# Side-chain swaps in a minibinder against the TrpR-like protein YerC/YecD

The starting design was a helical minibinder of 79 residues, directed at the bacterial TrpR-like protein YerC/YecD, or possibly one domain of it. All structures and binding effects described here were computed, and none has been tested experimentally.

Target: MLYMPHVSPRRLNKKTFQMLMRQFYNALEEADARTKVALMFKEIFTKTEKVMLAKRITLIYLLSKEMPFEKIGEILHLSSATISRYSVGKEREKYRETLRILRRRGKFLDILEKILQAGLPPRGRGRWKKIYRLTEKNIDGK

Starting design: MSKREEYLEFERRAARVIREGLEELIEMGATPEELMIIYSIILDRKEDVEENEYLTEEDKKEIKDTLDELAKMAEDAGF

Modelled complex:
């Protein structure tokens, strides 16, 4: 069971929240400059939060590859409602800069696709069956 | 081939693909974010294995032990 931290129903005022977010962004920039982003994430995020963030980025990437919602749900264990919500955001260009970053990692993306395809059961759909077969050939060929 | 054998071979293959992909990512200097994504996939494979009614407990242990090794590999690499 995945534990999800609950956000308090009482909200910080806008100015305070913006100041806290700025401080967080500055800390991220410093961590990146020191090559310590993974360490910072390990220290400040729970395992559950890290999994949720990783699923979210992967979901956005898979939507950009036009993977069918059913397959995304099988791979990431996400509800159709969650996937649909992110799909609407993608159509509205909400993730443009995130996708630019992810796509520039082309070699990583090729490896990620192979891993995700290999995790699909043999009953995969036609488009993903083709990718799965190509992925399997490359792996076996090595 | 039985359904058990089919699922066991499927999980073995999936684990091999993850291992080879992870080794390649580590060699090329994968970022913490990239390693975190692979770690999440490993955890999801573990859940799918545990819930698979066709696998024996011995089968599940074999695959989960491999996936635990891979999760540790990702963590040790800088995630």
């Amino acid at each position: 069971m995945l534990y999800m931290p609950h956000v308090s129903p009482r909200r910080l005022n806008k100015k305070t929240f913006q100041m806290l977010m700025r401080q967080f962004y500055n800390a991220l920039e410093e961590a990146d400059a020191r090559t310590k982003v993974a360490l910072m994430f390990k220290e400040i995020f729970t395992k559950t939060e890290k999994v949720m963030l990783a699923k979210r980025i992967t979901l956005i990437y898979l939507l950009s590859k036009e993977m069918p919602f059913e397959k995304i749900g099988e791979i990431l264990h996400l509800s159709s409602a969650t996937i649909s919500r992110y799909s609407v955001g993608k159509e509205r260009e909400k993730y443009r800069e995130t996708l630019r970053i992810l796509r520039r990692r082309g070699k990583f993306l090729d490896i990620l696709e192979k891993i995700l395809q290999a995790g699909l059961p043999p009953r995969g759909r036609g488009r993903w069956k083709k990718i799965y077969r190509l992925t399997e050939k490359n792996i076996d060929g090595k | 081939m039985s359904k058990r054998e089919e699922y066991l071979e499927f999980e073995r293959r999936a684990a091999r693909v993850i291992r080879e992909g992870l080794e390649e990512l580590i060699e090329m200097g994968a970022t913490p974010e990239e390693l975190m994504i692979i770690y999440s996939i490993i955890l999801d494979r573990k859940e799918d294995v545990e819930e698979n009614e066709y696998l024996t407990e011995e089968d599940k242990k074999e695959i989960k032990d491999t996936l635990d090794e891979l999760a540790k590999m990702a963590e040790d690499a800088g995630f």

The binder used its first two helices to cover a largely hydrophobic surface. From helix 1, Val17, Ile18, Glu24, Leu25 and Met28 lay along the target helix bearing Lys107, Phe108, Ile111, Lys114, Ile115 and Ala118, while Phe10 rested on the adjoining target segment, Gly119 to Pro122. From helix 2, Ile37 met target Phe108, and Ile41 met target Ile115 and Leu116. Binder Glu34 lay against that same phenylalanine and formed a salt bridge with target Arg105.

Each mutant was made from, and compared with, the best design so far, called the reference.

## Arg45→Lys

Arg45→Lys was predicted to leave binding essentially unchanged. The helix 2 arginine had only grazed target Gly119, whereas the lysine hydrogen-bonded to its backbone in a shifted pose. Exchanging one long, positive side chain for another brought no net gain, and the starting design remained the reference.

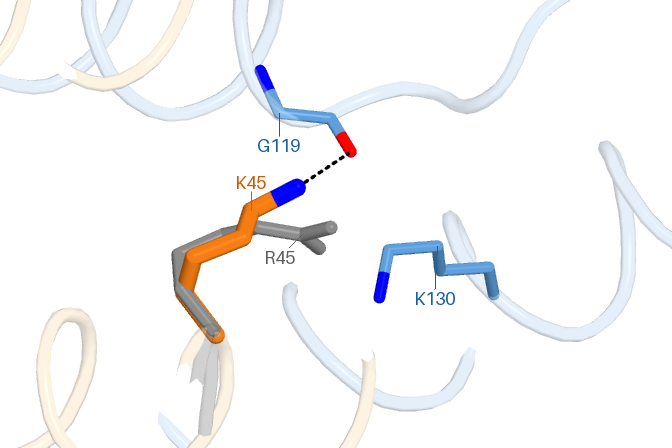
Arg45→Lys near target Gly119 and Lys130, with the old binder laid onto the new pose and, as in all close-ups, the old side chain gray, the new one orange and target residues blue. Only one of the repeated predictions is pictured each time, with dashes for its possible hydrogen bonds; the text goes by what most predictions agree on, which may be fewer bonds.

## Ala15→Val and Glu33→Leu

Together, Ala15→Val and Glu33→Leu were predicted to improve binding. Position 15, in helix 1, made no lasting target contact with either side chain. In helix 2, Glu33 had also been unengaged, but leucine reached target Ile57, and binder Ile38, Tyr39 and Ser40 gained contacts with target Phe108, Lys47 and Val51, respectively. Extending the hydrophobic face is a plausible explanation, although neither swap was tested alone. This mutant became the reference.

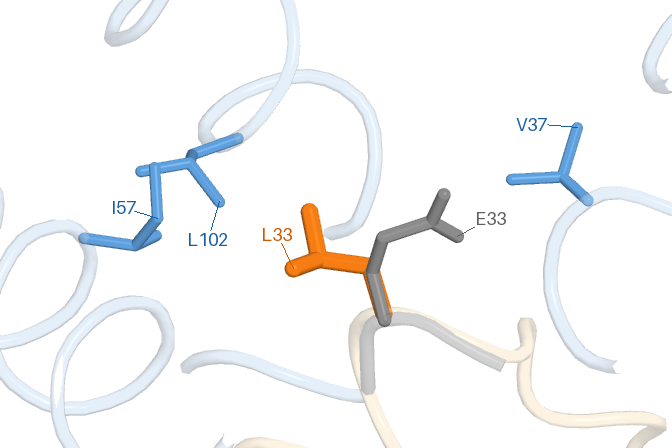
Glu33→Leu among target Val37, Ile57 and Leu102.

## Ile18→Met and Glu34→Val

Combining Ile18→Met with Glu34→Val was predicted to impair binding severely. Ile18 had rested on target Ile115, and Glu34 had engaged target Arg105 and Phe108. Valine is too short and nonpolar to replace a salt bridge, but the mutant could not be placed reliably on the target, so its contacts were unknown. The pair was discarded.

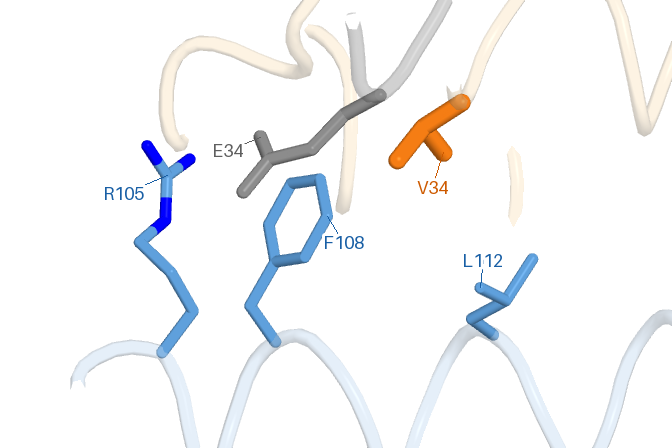
Glu34→Val with target Arg105, Phe108 and Leu112.

## Ile18→Met

On its own, Ile18→Met was predicted to be harmless, though no better than the reference. Methionine preserved the hydrophobic contact with target Ile115, while binder Ile41 lost its hold on that residue. This tolerance suggested that the previous mutant had suffered from Val34, alone or in combination. Ile18 was kept.

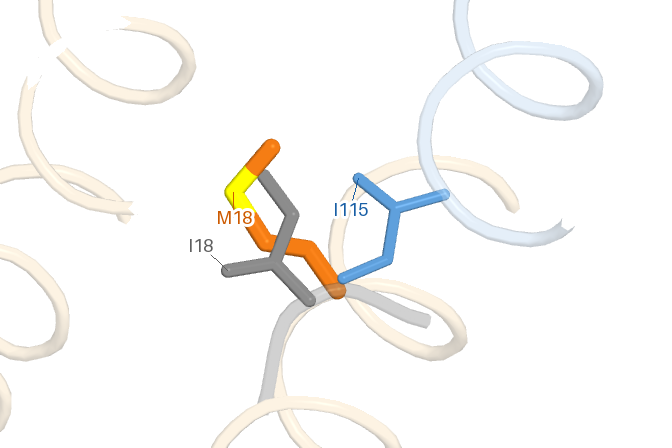
Ile18→Met beside target Ile115.

## Glu34→Gln

The predicted effect of Glu34→Gln was negative. Glutamine still lay against target Arg105 and Phe108 but could not form the salt bridge, and binder Tyr39 lost its packing and hydrogen bond with target Lys47. Because the two side chains are similar in shape, the result implied that the charge itself mattered. Glu34 stayed.

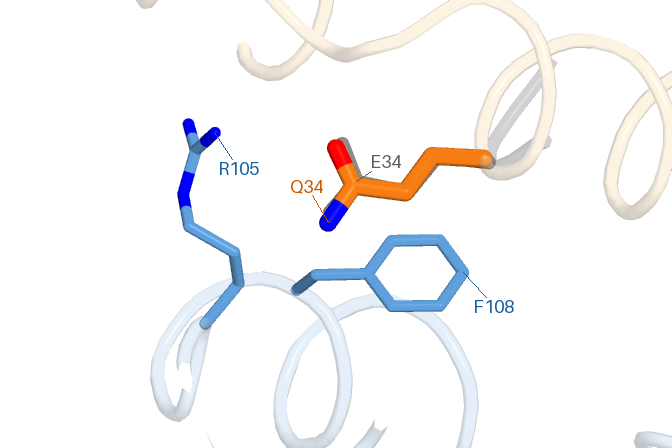
Glu34→Gln beside target Arg105 and Phe108.

## Glu9→Tyr

Glu9→Tyr made the design less likely to bind, by the model. The helix 1 glutamate had no regular partner, whereas tyrosine reached target Tyr132, and binder Glu6 met target Trp128. However, binder Tyr39 again let go of target Lys47. The new peripheral contacts apparently did not compensate, and the swap was dropped.

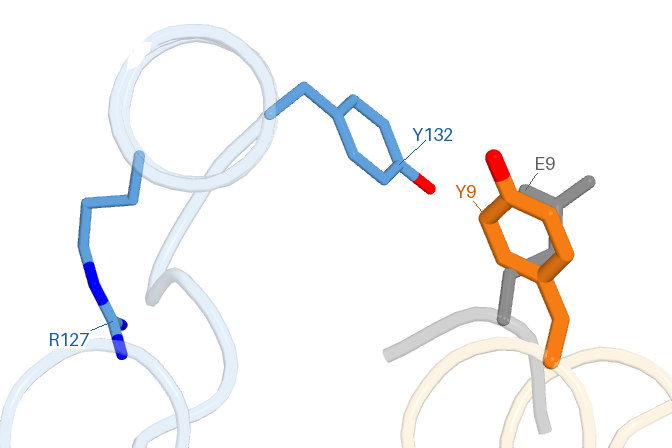
Glu9→Tyr near target Arg127 and Tyr132.

## Lys3→Leu and Ile37→Tyr

With Lys3→Leu and Ile37→Tyr, the modelled interface deteriorated. Position 3 stayed clear of the target. Tyr37 retained the isoleucine's contacts with target Ala54 and Phe108, reached Ile57, and hydrogen-bonded to Thr58 and the Ala54 backbone. Other contacts were rearranged: binder Ile41 traded target Ile115 for Leu112, and binder Tyr39 left target Lys47. The bulky ring may have disturbed the seating of helix 2, though its effect could not be separated from that of Leu3. Neither was kept.

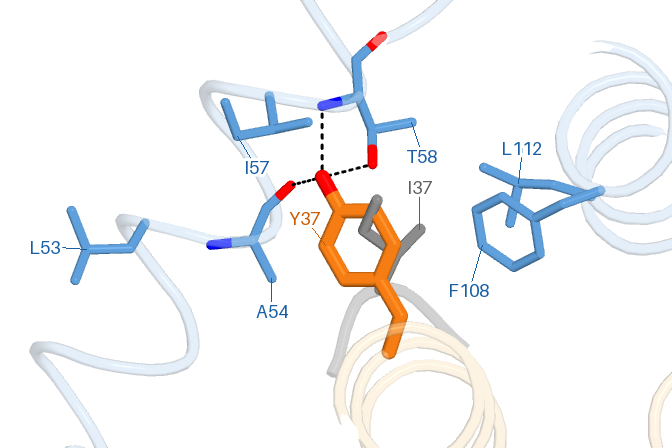
Ile37→Tyr among target Leu53, Ala54, Ile57, Thr58, Phe108 and Leu112.

## Tyr7→Thr and Phe10→His

The helix 1 swaps Tyr7→Thr and Phe10→His were jointly predicted to be helpful. Threonine gave up the tyrosine's contact with target Pro122. Histidine covered less of the target than phenylalanine had, but stayed against Pro121 and Pro122 and hydrogen-bonded to the Leu120 backbone. Elsewhere, binder Ala14 met target Ala118, binder Glu47 met target His77, and binder Glu75 paired with target Lys47, although binder Ile41 left target Ile115. Smaller, polar side chains may have suited this loop and its exposed backbone. Both swaps entered the reference.

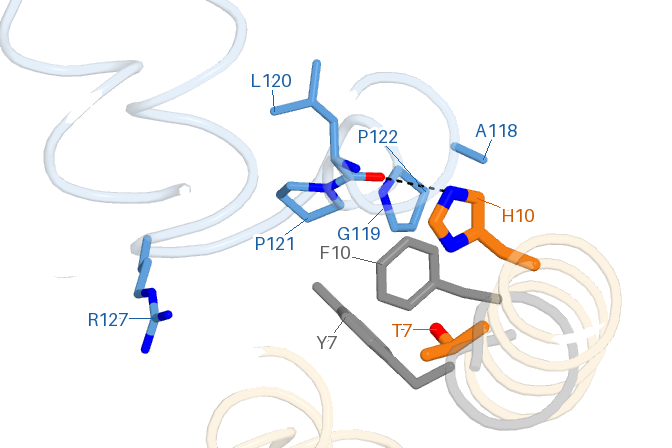
Tyr7→Thr and Phe10→His beside target residues Ala118 to Pro122 and Arg127.

## Ile18→Val and Leu43→Ala

Ile18→Val with Leu43→Ala was predicted to impair binding. Valine only brushed target Ile115, and alanine lost the leucine's marginal contact with target Val51. Binder Arg45 gained a hydrogen bond to the target Ile115 backbone, but His10 left target Pro121 and Tyr39 left target Lys47 and Val51. Shortening both side chains probably loosened the packing, and the reference stood.

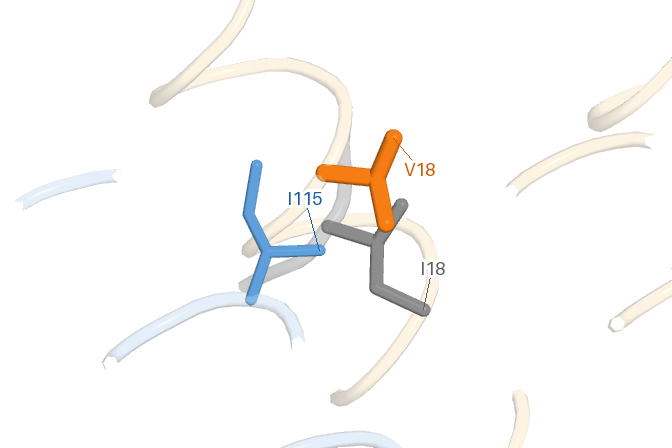
Ile18→Val beside target Ile115.

## Glu75→Pro

Glu75→Pro was predicted to be very harmful. The glutamate had linked binder helix 3 to target Lys47 through a salt bridge, whereas proline had no stable partner. Binder Ala14 and Tyr39 also lost contacts, though Ile37 gained target Leu112. Proline lacks a backbone amide hydrogen, so it may have distorted the helix as well as removing the charge. It was rejected.

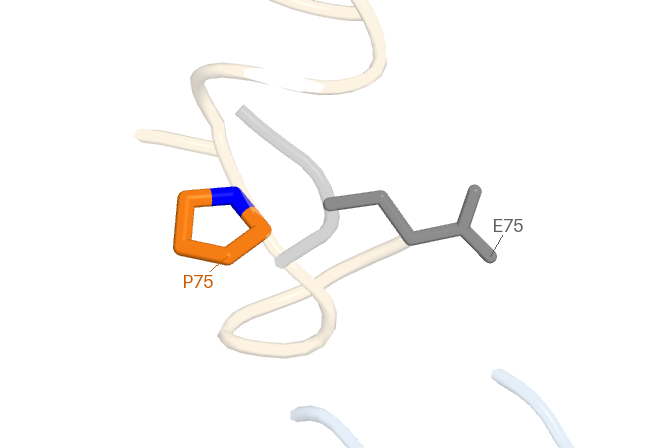
Glu75→Pro, with the old binder laid onto the new pose and no target residue near enough to draw.

## Val17→Glu and Gly21→Met

The mutant carrying Val17→Glu and Gly21→Met was less likely to bind, by the model. Val17 had nestled among target Lys114, Ile115 and Ala118, but glutamate only skimmed Ala118. Met21 pressed against target Ile111, Lys114 and Ile115, where glycine had made little contact. The pose shifted, drawing binder Ile37 and Ile38 onto target Leu112 and parting binder Asp44 from target His77. Either charge or added bulk could have upset this close fit between helices, and neither swap was retained.

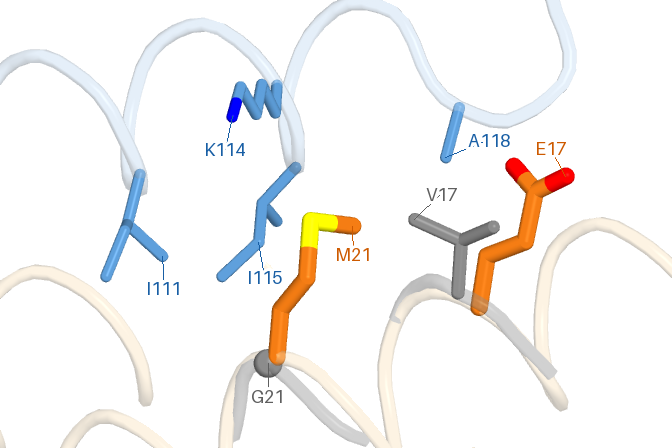
Val17→Glu and Gly21→Met facing target Ile111, Lys114, Ile115 and Ala118.

## Tyr54→Asp

The predicted effect of Tyr54→Asp was strongly negative. Neither side chain at this binder loop position consistently touched the target, yet binder Tyr39 lost target Lys47 and Val51, and binder Asp44 lost target His77. Direct contacts did not explain the result, although the tyrosine may have supported the binder's own fold. It was kept.

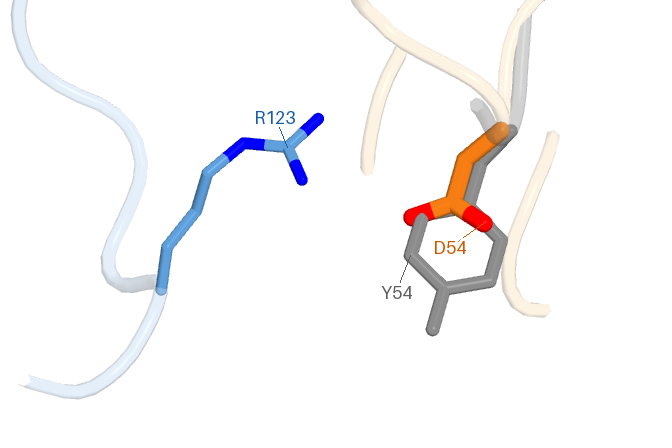
Tyr54→Asp near target Arg123, with the old binder laid onto the new pose.

## Glu24→Asp and Asp44→Glu

Glu24→Asp and Asp44→Glu together had little predicted effect. The shorter Asp24 lost a salt bridge to target Lys107 and scarcely reached Ile111. The longer Glu44 kept the aspartate's salt bridge to target Lys55 and its contact with His77, adding packing against the former and a hydrogen bond to the latter. A loss and a gain may have cancelled, or both sites may simply have accepted either acid. The reference was unchanged.

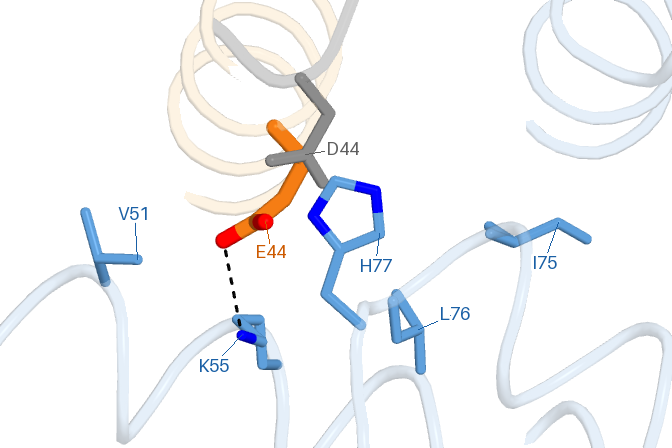
Asp44→Glu among target Val51, Lys55, Ile75, Leu76 and His77.

## Asp44→Gln

Asp44→Gln was predicted to be harmful. Glutamine hydrogen-bonded to target Lys55 and His77, but the salt bridge disappeared, binder Glu47 withdrew from His77, and binder Tyr39 left target Val51. Since the similarly sized glutamate had been tolerated in the previous pair, loss of charge was the likely cause. Asp44 remained.

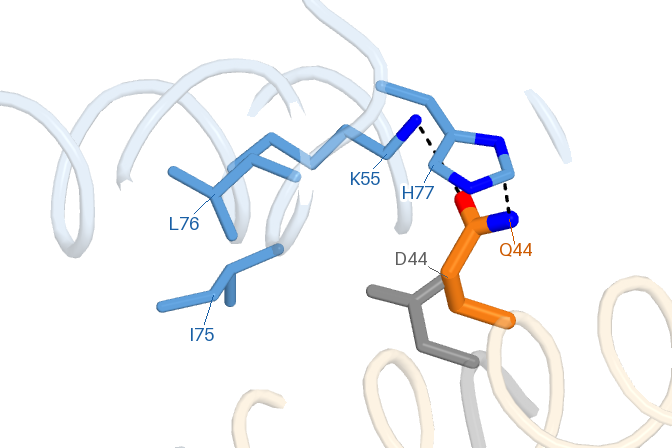
Asp44→Gln beside target Lys55, Ile75, Leu76 and His77.

## Glu34→Pro and Ile38→Tyr

The modelled interface deteriorated sharply with Glu34→Pro and Ile38→Tyr. Both positions left target Phe108 for Leu112, and the salt bridge to Arg105 vanished, although Tyr38 still touched Ile115. As the pose shifted, binder His10 lost its hydrogen bond to the target Leu120 backbone. The outcome fitted a need for an acid at position 34, but helix distortion or crowding by tyrosine could also have contributed. Both swaps were discarded.

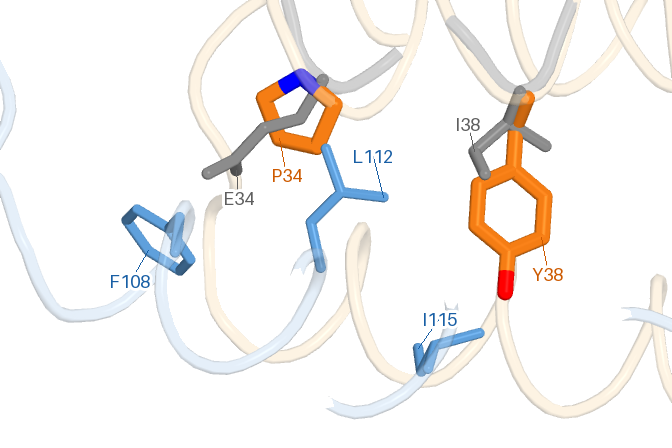
Glu34→Pro and Ile38→Tyr near target Phe108, Leu112 and Ile115, with the old binder laid onto the new pose.

## Glu53→Trp and Tyr54→Trp

Glu53→Trp with Tyr54→Trp was predicted to impair binding. Neither loop position engaged the target before or after, so the contacts offered no explanation. Adjacent tryptophans may have been hard for the binder loop to accommodate, and they were not kept.

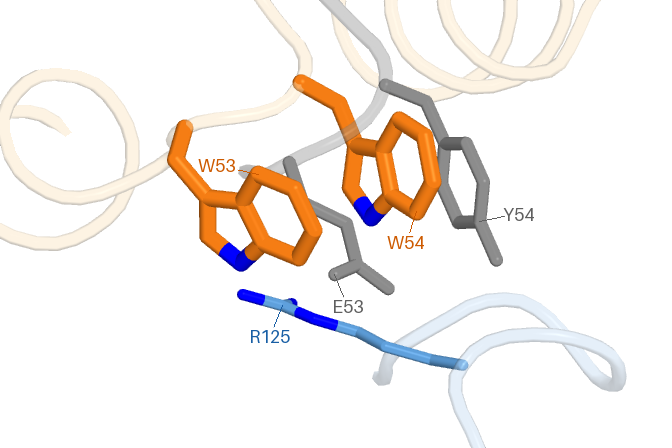
Glu53→Trp and Tyr54→Trp near target Arg125.

## Glu24→Lys and Asp48→Gln

Glu24→Lys and Asp48→Gln made the design much less likely to bind, by the model. Lys24 still lay on target Ile111, but replaced the salt bridge to Lys107 with a like charge. Gln48 preserved the aspartate's hydrogen bond to target His77 and added packing there. Binder His10 and Tyr39 lost contacts, while Glu75 gained a salt bridge to target Lys42. Repulsion at position 24 was plausible, though both swaps removed an acid facing a basic target. The pair was rejected.

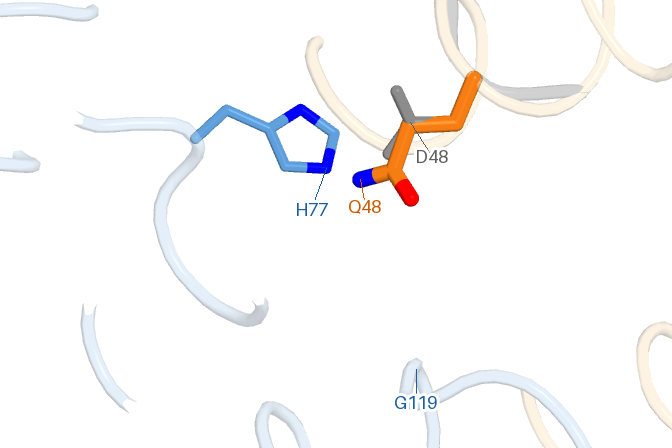
Asp48→Gln near target His77 and Gly119, with the old binder laid onto the new pose.

## Glu24→Tyr and Asn52→Ile

Glu24→Tyr with Asn52→Ile was predicted to be very harmful. Tyrosine kept contact with target Ile111 but not the salt bridge to Lys107, from which binder Met28 also separated. Loop position 52 stayed off the target. Because Asp24 had been tolerated without that bridge, negative charge or modest size may have mattered more than the bridge itself; Ile52 could also have disturbed the loop. The reference stood.

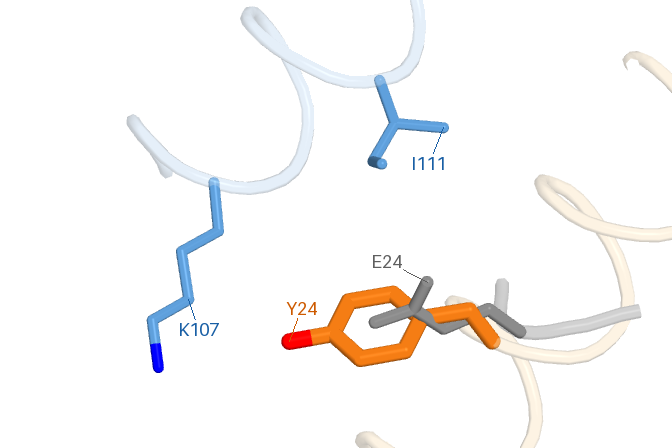
Glu24→Tyr beside target Lys107 and Ile111.

## Glu11→Tyr

Glu11→Tyr was predicted to improve binding. Neither side chain at this helix 1 position held a persistent target contact. Binder Ile41 nevertheless regained target Ile115, and binder Arg45 hydrogen-bonded to the backbone of target Ile75, while His10 left target Pro121. Any benefit appeared indirect, perhaps through the seating of the helices. The swap was carried forward.

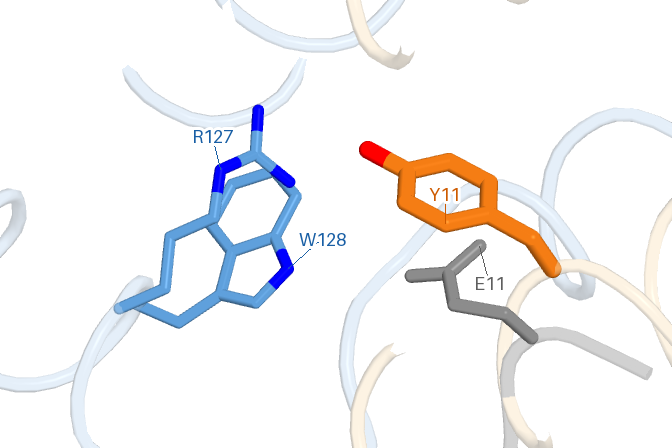
Glu11→Tyr near target Arg127 and Trp128.

## The final design

The best design carried Tyr7→Thr, Phe10→His, Glu11→Tyr, Ala15→Val and Glu33→Leu. It was predicted to bind far better than the starting design, and its interface was modelled with confidence.

Final design: MSKREETLEHYRRAVRVIREGLEELIEMGATPLELMIIYSIILDRKEDVEENEYLTEEDKKEIKDTLDELAKMAEDAGF

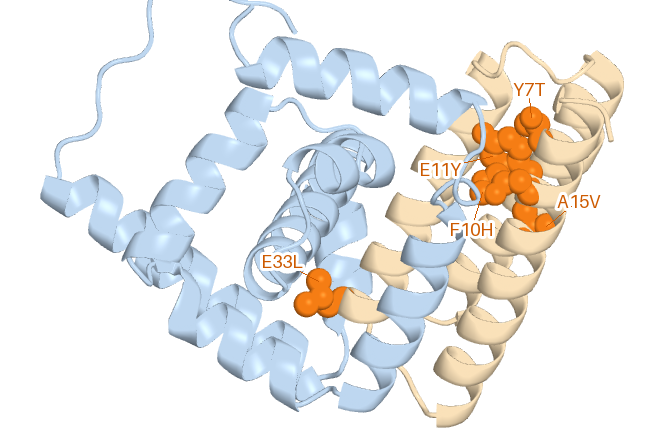
The final complex, with the target pale blue, the binder pale orange and side chains that differ from the start shown as orange spheres.

## What the predictions favored

The predictions favored an aliphatic core, with binder Val17, Ile18, Leu25, Ile37, Ile38 and Ile41 covering target Phe108, Ile111, Ile115, Leu116 and Ala118. Position 18 also accepted methionine. Leu33 and Met36 extended this surface to target Ile57 and Ala54, while His10, introduced alongside Thr7, rested on target Pro122.

Around the core, the model preferred acids. The evidence was clearest for binder Glu34 opposite target Arg105 and for an acid at binder position 44 opposite target Lys55, since glutamine was predicted to impair binding at each. Paired swaps gave more tentative support to an acid at position 24, near target Lys107. Binder Glu47 and Asp48 supplied hydrogen bonds to target His77, and Arg45 supplied one to the target Ile75 backbone.

The changes to avoid were neutralizing or reversing these acids, placing proline in helices and replacing the loop residue Tyr54. Mutants that shrank, charged or crowded the core also fared worse in the model, although each carried a second swap. Extra contacts alone did not ensure a predicted gain, and Tyr11 showed that a residue could help without steadily touching the target.